# Reading a minibinder interface, mutation by mutation

Our target is a bacterial HTH-type transcriptional regulator-like protein.

Target sequence: MMKFRHLRYFVAVAEELNFTHAAERLNMAQPPLSQQTKQMEDDLGTILIERGSRPMRLTRAGGAMLEHATRIW

Starting minibinder: MTLRERVAALREQVNKIDPESAGRPEENPAELARLVFASADSGDKEPYERVSSDRARYLLLSFMLAILEDVLEAAEKEAQ

Structure prediction before any mutation:
């Protein structure tokens, strides 16, 4: 099941649209942030972040998740 | 499990909570989640595992369900 604690990491990435900037905002290294975000996508069985696009952007599912999650933080 | 199956499973979990424990429409589950996160994080427990009230648990799980229902709908539209 999706975990609320991983949602915080996703929100930072989705708002920054840059893993390095999101990691700095969270005071953590970029590799574990990317790994946790990928784990969340794997747990859900869907992609939330289009990592190959320039600039990086959210999928429709990622956008839907962000809309709800910004109400928490 | 697929996202659809995960949503169905969570919906069943929420449906098992006593209706007397259900939150009222005017309560703010996002604010409740924020408050639970602001209290020291144990690391292994989710917000709905850290509350003792069935009402608080229902509100948090229902909020997660609402998120996943919208994520599922969006993912299905993207596949079309």
């Amino acid at each position: 099941m999706m975990k609320f604690r991983h949602l915080r990491y996703f929100v930072a990435v989705a708002e920054e649209l840059n893993f390095t900037h999101a990691a700095e905002r969270l005071n953590m290294a970029q590799p574990p942030l990317s790994q946790q975000t990928k784990q969340m996508e794997d747990d859900l069985g869907t992609i939330l972040i289009e990592r190959g696009s320039r600039p990086m952007r959210l999928t429709r599912a990622g956008g839907a998740m962000l809309e709800h999650a910004t109400r928490i933080w | 499990m697929t996202l659809r199956e995960r949503v169905a499973a969570l919906r069943e979990q929420v449906n098992k909570i006593d209706p007397e424990s259900a939150g009222r429409p005017e309560e703010n589950p996002a604010e409740l989640a924020r408050l639970v996160f602001a209290s020291a994080d144990s690391g292994d427990k989710e917000p709905y595992e850290r509350v003792s009230s069935d009402r608080a648990r229902y509100l948090l799980l229902s909020f997660m369900l609402a998120i996943l229902e919208d994520v599922l709908e969006a993912a299905e539209k993207e596949a079309q």

Every structure and every verdict on binding here comes from computation, not from experiment.

## Step 1: E46W

We begin with E46W, in a loop of the binder, and the result is expected to be a weaker binder. The glutamate lies against target K3 and hydrogen-bonds to the backbone of target F4. Tryptophan bonds to the backbone of target M2 instead, and touches the target's K3, F4 and L7. Meanwhile, binder F63 and M64 both lose contact with F4, so the big ring may win its place at their expense. We keep the starting sequence as our working design.

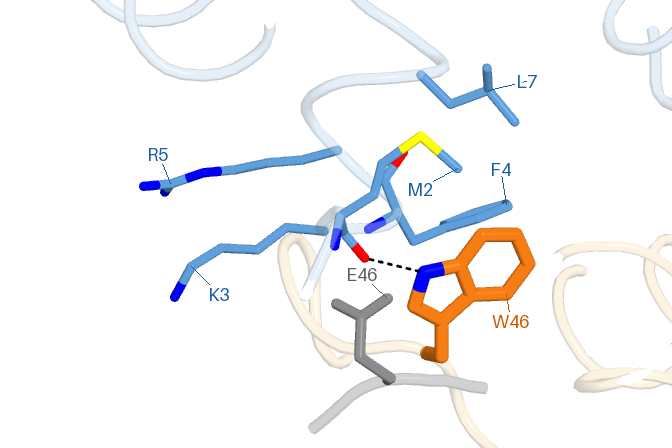
E46W, with the old side chain in gray, the new one in orange, and target M2, K3, F4, R5 and L7 in blue. Throughout, dashed lines are the polar contacts of just the one model drawn; the discussion ignores those that don't recur across predictions.

## Step 2: R34V and F63D

Next come R34V in helix 2 and F63D in helix 3, a pair computed to be strongly unfavorable. Binder R34 normally hydrogen-bonds to the backbone of target I72, while binder F63 rests against target F4 and I72. The mutant cannot be placed reliably on the target. Putting a charge among hydrophobic side chains is a plausible cause, but we can't separate it from losing the arginine.

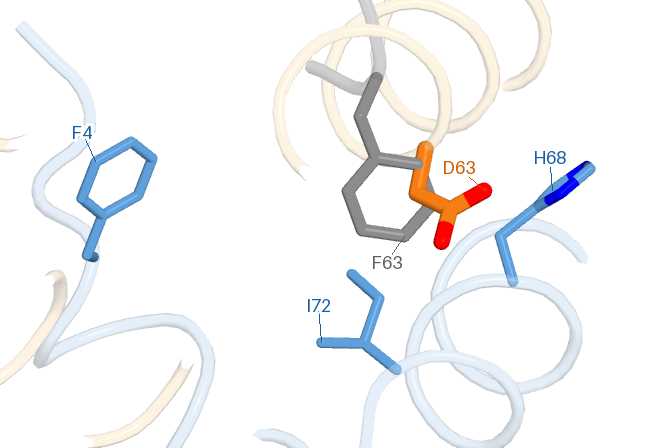
F63D, shown with target F4, H68 and I72.

## Step 3: E46D and A66Y

Pair E46D in the loop with A66Y in helix 3, and the design is far inferior by the score. Again we have no trustworthy pose to inspect. Aspartate keeps the charge but may be too short to reach the backbone of target F4. Binder A66 only grazes target H68, and a tyrosine there may need more room than exists. Either mutation could be responsible.

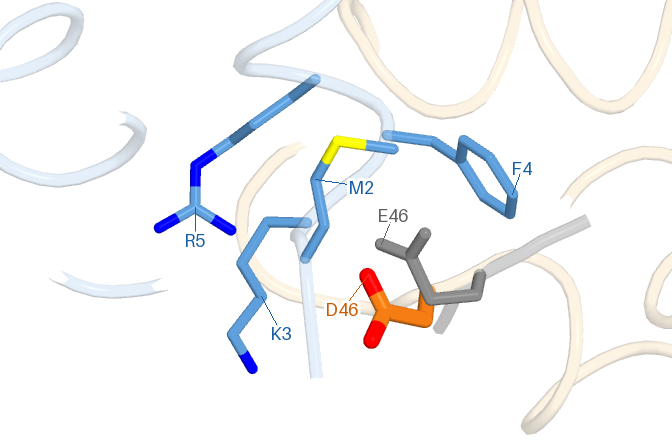
E46D beside target M2, K3, F4 and R5.

## Step 4: L10M and E46Q

What about L10M in helix 1 together with E46Q? This is expected to be a much weaker binder. Binder L10, which touches target M1, becomes more flexible, while binder residue 46 keeps its length but loses its negative charge beside target K3. That charge might matter, though with no dependable pose and a second mutation present, this remains a guess.

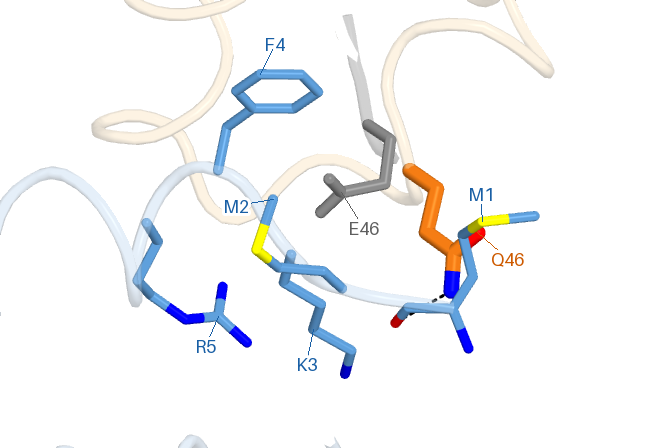
E46Q alongside target M1, M2, K3, F4 and R5.

## Step 5: Q13I and R34L

Combining Q13I in helix 1 with R34L in helix 2 is computed to be highly unfavorable. Binder Q13 hardly reaches target M1, whereas binder R34 offers the backbone of target I72 a hydrogen bond that a leucine side chain cannot make. No convincing complex emerges. Both variants lacking R34 have now fared badly, which is suggestive, but each carries another mutation.

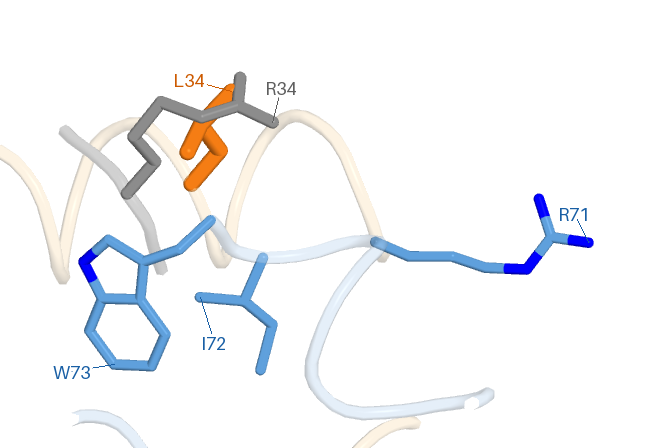
R34L near target R71, I72 and W73.

## Step 6: K45D

Still working from the starting sequence, we reverse a charge in the loop with K45D, and the design is expected to be a stronger binder. The lysine has no lasting contact with the target. Aspartate settles against target K3 and forms a salt bridge with it, and elsewhere binder V36 meets target I72. The likely reason is that an acid complements this basic stretch of the target. K45D enters the working design.

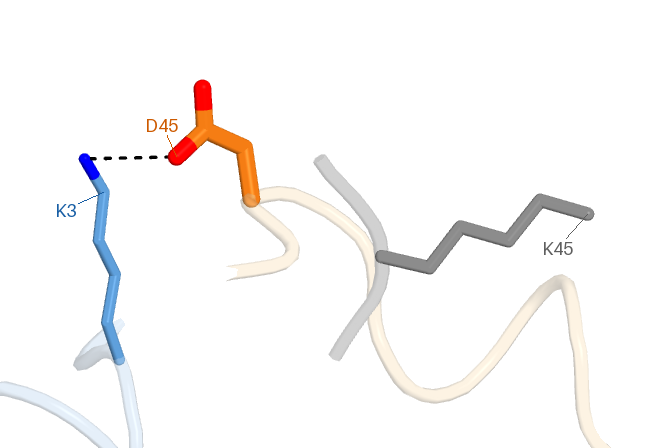
K45D and target K3, with the old binder laid onto the new pose.

## Step 7: R6Q and S39A

Now take R6Q in helix 1 with S39A in helix 2. The pair is superior by the score. In the working design, binder R6 only brushes target M1 and D43, while glutamine hydrogen-bonds to the backbone of D43. At binder position 39, serine and alanine both touch target F4, though a methyl group may suit that ring better than a hydroxyl does. Binder A40 also gains target W73, and binder M64 loses target M1. We can't divide the credit, and both mutations go forward.

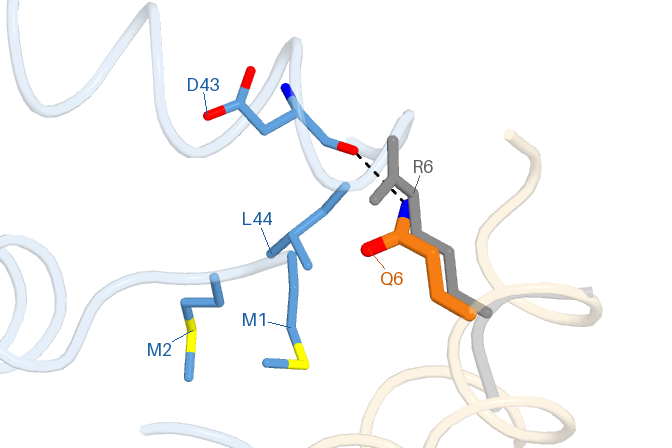
R6Q with target M1, M2, D43 and L44.

## Step 8: I67L

I67L, in helix 3, leaves predicted binding about the same. Isoleucine sits against target M2, M65 and H68. Leucine keeps those neighbors and adds target L7, while binder V71 picks up target A64. Notice that added contacts need not bring an advantage. The working design keeps I67.

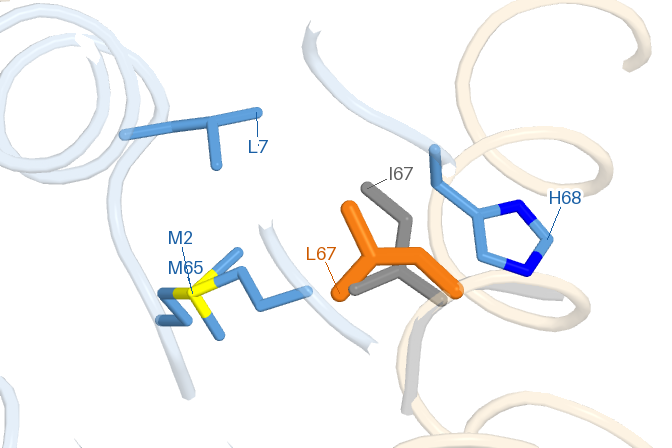
I67L among target M2, L7, M65 and H68.

## Step 9: F37R

Back in helix 2, F37R is computed to be favorable. Phenylalanine leans on target I72 and W73. Arginine stays against W73 and hydrogen-bonds to the backbone of I72, so its long chain and polar tip seem to serve both purposes.

The rest of the interface adjusts too. Binder Q6 gains a hydrogen bond to the backbone of target M2, and both Q6 and the binder's own M1 meet target M1. In exchange, binder L32, Y48 and I67 lose target I72, M1 and M2, respectively. We carry F37R forward.

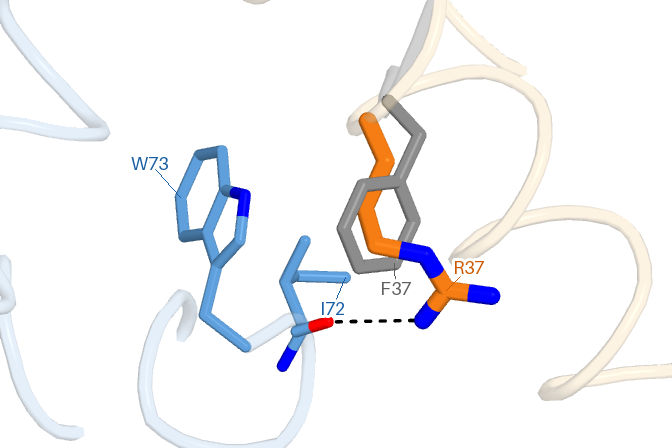
F37R next to target I72 and W73.

## Step 10: R37M and L60E

With R37M in helix 2 and L60E in helix 3, we get what is expected to be a weaker binder. Methionine touches target I72 and W73 but gives up the backbone hydrogen bond. Glutamate at binder position 60 still touches target F4, placing a charge where leucine offered a hydrophobic surface. Binder Q6 also loses its bond to target M2. Either mutation could be costly, and neither is kept.

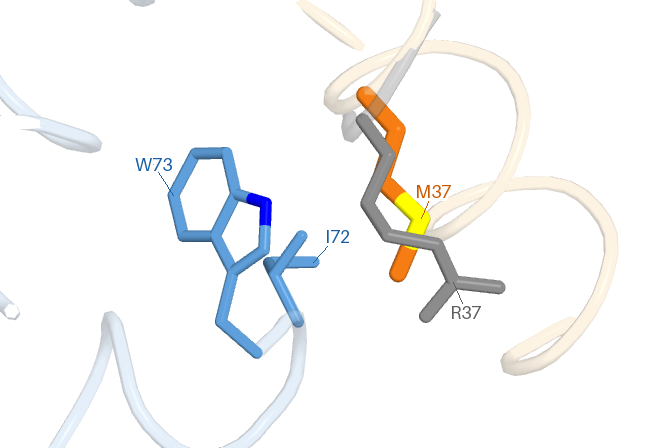
R37M, shown with target I72 and W73.

## Step 11: V36F

A single mutation in helix 2, V36F, is far inferior by the score. Valine nestles among target F4, I72 and W73, and phenylalanine touches all of these plus target L7. Locally, nothing seems lost. But the binder's M1 and Q6 let go of target M1, and Q6 loses its bond to target M2, even as other contacts form. The larger ring may shift how the binder sits, although the contacts alone don't explain so large a drop.

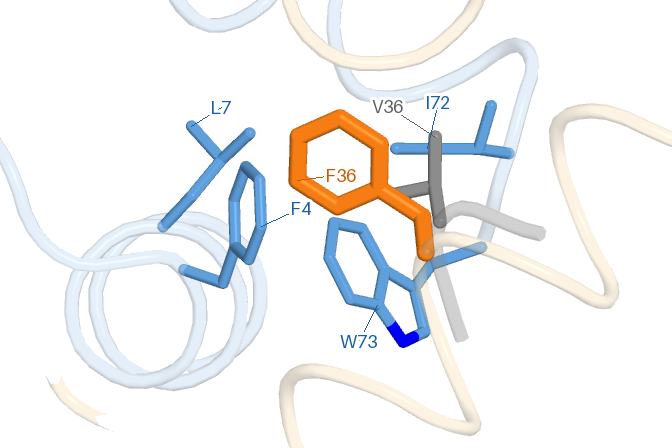
V36F among target F4, L7, I72 and W73.

## Step 12: Q6Y

Returning to helix 1, we find that Q6Y is computed to be unfavorable. Glutamine touches target M1 and hydrogen-bonds to the backbones of target M2 and D43, linking parts of the target that are distant in sequence. Tyrosine retains only the M1 contact. Since the other contacts hold steady, the missing hydrogen bonds are the likeliest explanation.

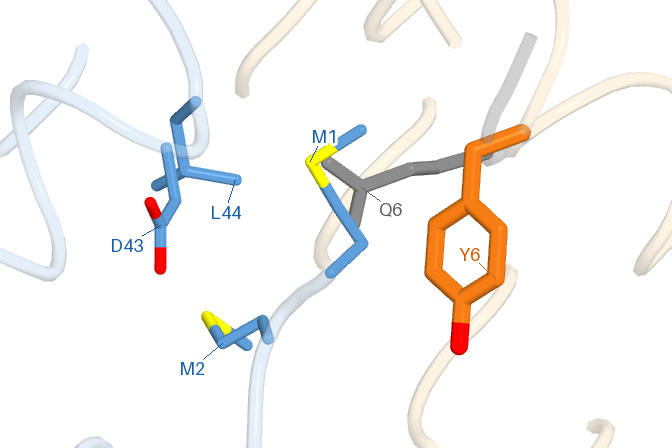
Q6Y beside target M1, M2, D43 and L44.

## Step 13: L60E and M64I

Here L60E comes with M64I, both in helix 3, and the combination is inferior by the score. Binder residue 60 stays against target F4. Isoleucine at 64 keeps methionine's contacts with target M2 and F4 and adds target M1, while binder Q6 loses its hold on target M1 and M2. Both designs containing L60E have fallen behind, which fits the idea that F4 prefers a nonpolar neighbor, but neither tests L60E alone.

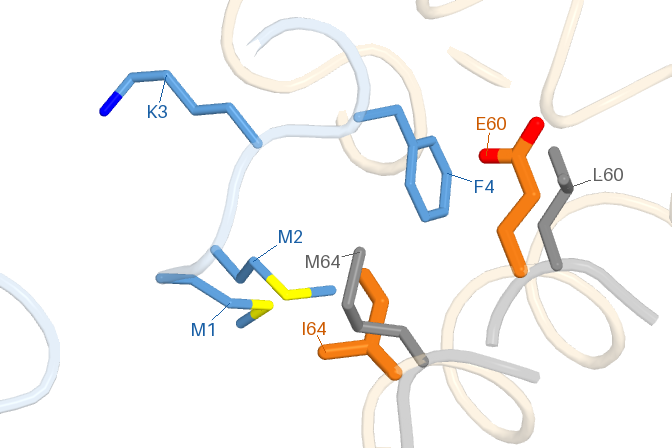
M64I and L60E with target M1, M2, K3 and F4.

## Step 14: L10M and D70M

The variant carrying L10M in helix 1 and D70M in helix 3 is expected to be a weaker binder. At binder position 10, either side chain merely skims target M1. At position 70, methionine stays beside target H68 but loses the aspartate's hydrogen bond to it. Binder K77 gains target R60, while losses include binder A33 against target I72 and binder Q6's bond to target M2. The lost H68 bond is a reasonable suspect, though L10M may contribute.

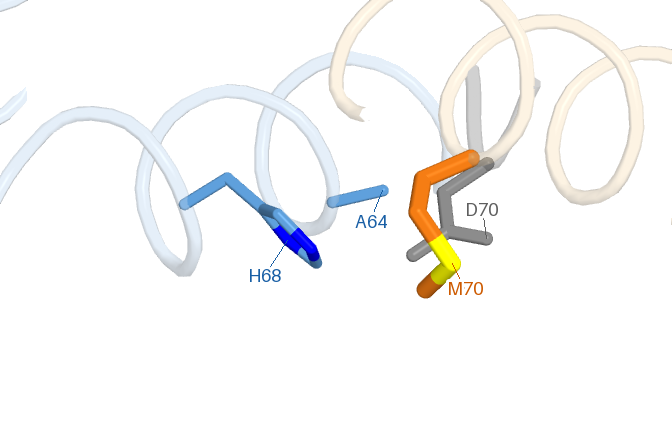
D70M near target A64 and H68.

## Step 15: I67V

Trim a side chain in helix 3 with I67V, and the change is computed to be roughly neutral. Isoleucine now touches target L7, M65 and H68. Valine keeps M65 and H68 but falls short of L7, and binder F63 gains contact with H68. Reaching L7 from here appears dispensable, or else the new contact compensates. We stay with isoleucine.

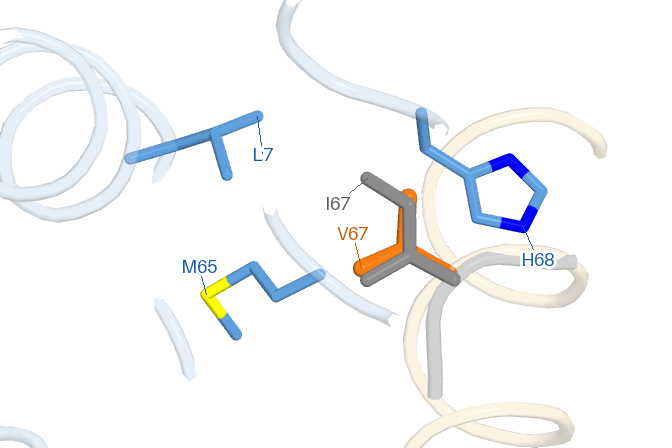
I67V alongside target L7, M65 and H68.

## Step 16: Q6A

Trimming in helix 1, with Q6A, gives a design that is inferior by the score. Alanine has no persistent target contact, so the hydrogen bonds to the backbones of target M2 and D43 disappear. The binder's M1 also parts from target M1. A large ring and a small methyl group have both fallen short at this position, which points toward the glutamine's amide as the useful feature.

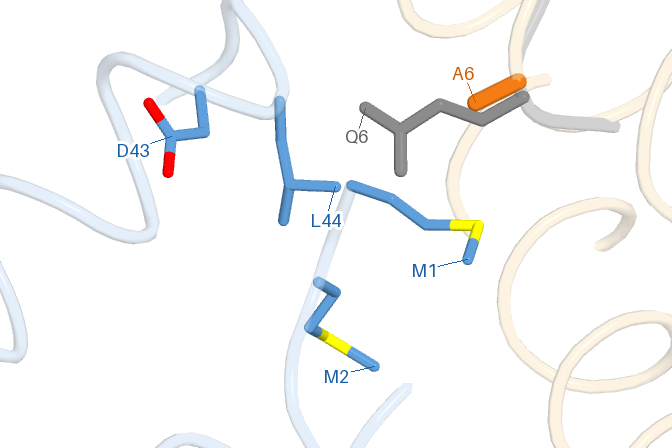
Q6A, shown with target M1, M2, D43 and L44.

## Step 17: I67L

I67L returns, this time in a design containing R37, and it is about level by the score. Leucine touches target L7, M65 and H68, just as isoleucine does. Binder F63 gains target H68 and binder V71 gains target A64, without a clear benefit. The two isomers look interchangeable here, and the working design is unchanged.

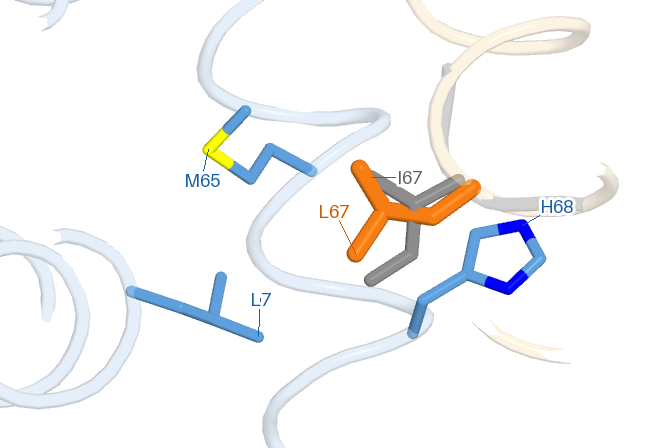
I67L next to target L7, M65 and H68.

## Step 18: Q6N

What if we keep the amide and shorten its tether? Q6N is computed to be unfavorable. Asparagine makes only glancing contact with target M1 and bonds to neither target M2 nor D43. Binder M1 loses target M1, and binder A75 loses target T46. Apparently the amide needs glutamine's extra methylene to reach the target backbone, so Q6 stays.

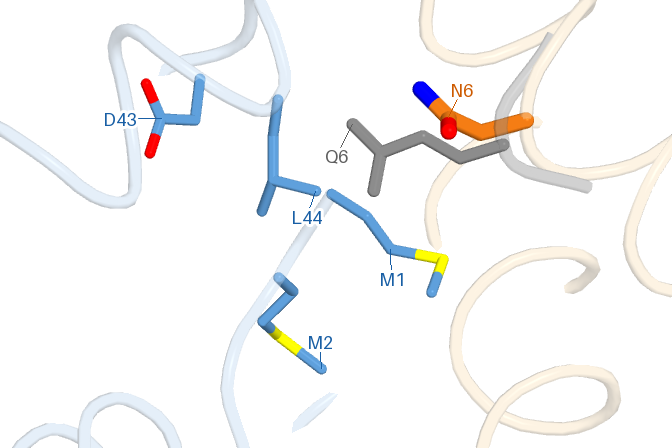
Q6N near target M1, M2, D43 and L44.

## Step 19: I67M

With I67M, the design is expected to bind about as well as before. Methionine covers the same target residues as isoleucine: L7, M65 and H68. Binder F63 and V71 gain target H68 and A64, respectively, while binder V36 and A75 lose target W73 and T46. These shifts may simply balance out, and we keep I67.

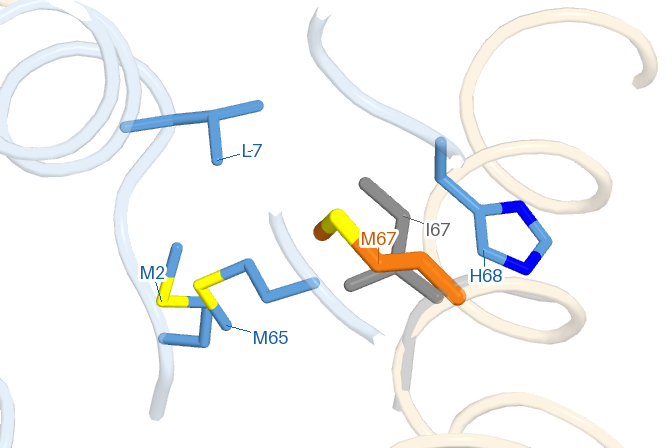
I67M among target M2, L7, M65 and H68.

## What this target wants

The best design in the series carries R6Q, F37R, S39A and K45D. Its interface is predicted with confidence, and it is expected to be a much stronger binder than the start.

Final sequence: MTLREQVAALREQVNKIDPESAGRPEENPAELARLVRAAADSGDDEPYERVSSDRARYLLLSFMLAILEDVLEAAEKEAQ

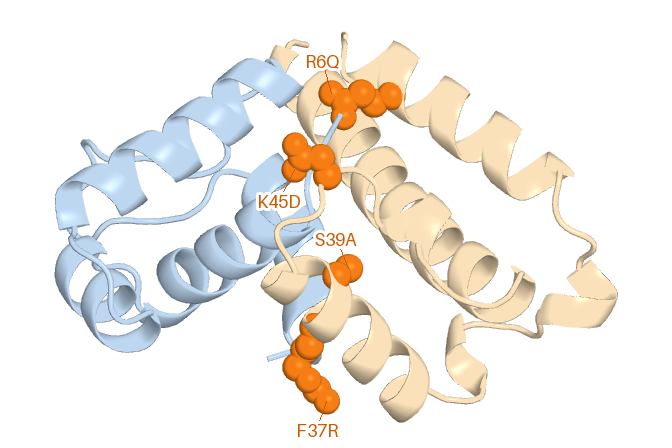
The whole final complex, with the target in pale blue, the binder in pale orange, and the side chains that differ from the start as orange spheres.

So what do the predictions favor? At the center, they favor a fitted hydrophobic surface. Binder V36, A39, A40, P47, Y48, L60, F63 and M64 gather around target F4, with V36 and F63 also reaching target I72. Position 36 does far better with compact valine than with phenylalanine. Position 67, facing target L7, M65 and H68, is more forgiving: isoleucine, leucine, valine and methionine all fare alike.

Around that center, they favor polar side chains with enough reach. Glutamine at binder position 6 bonds to the backbones of target M2 and D43, and outperforms tyrosine, alanine and asparagine. Arginine at 37 bonds to the backbone of target I72 while lying against target W73. Acids suit the target's basic first segment: in the final model, binder D45 touches target K3 and forms its salt bridge with target R5, and binder D41 pairs with target R8.

The predictions argue against phenylalanine at binder position 36, tryptophan at 46, and giving up the hydrogen bonds of Q6. More tentatively, since these mutations come in pairs, they discourage acids at 60 or 63, hydrophobic replacements for R34, and removing the bond from binder D70 to target H68. Throughout, they favor a side chain whose length and chemistry match its site over one that simply touches more of the target.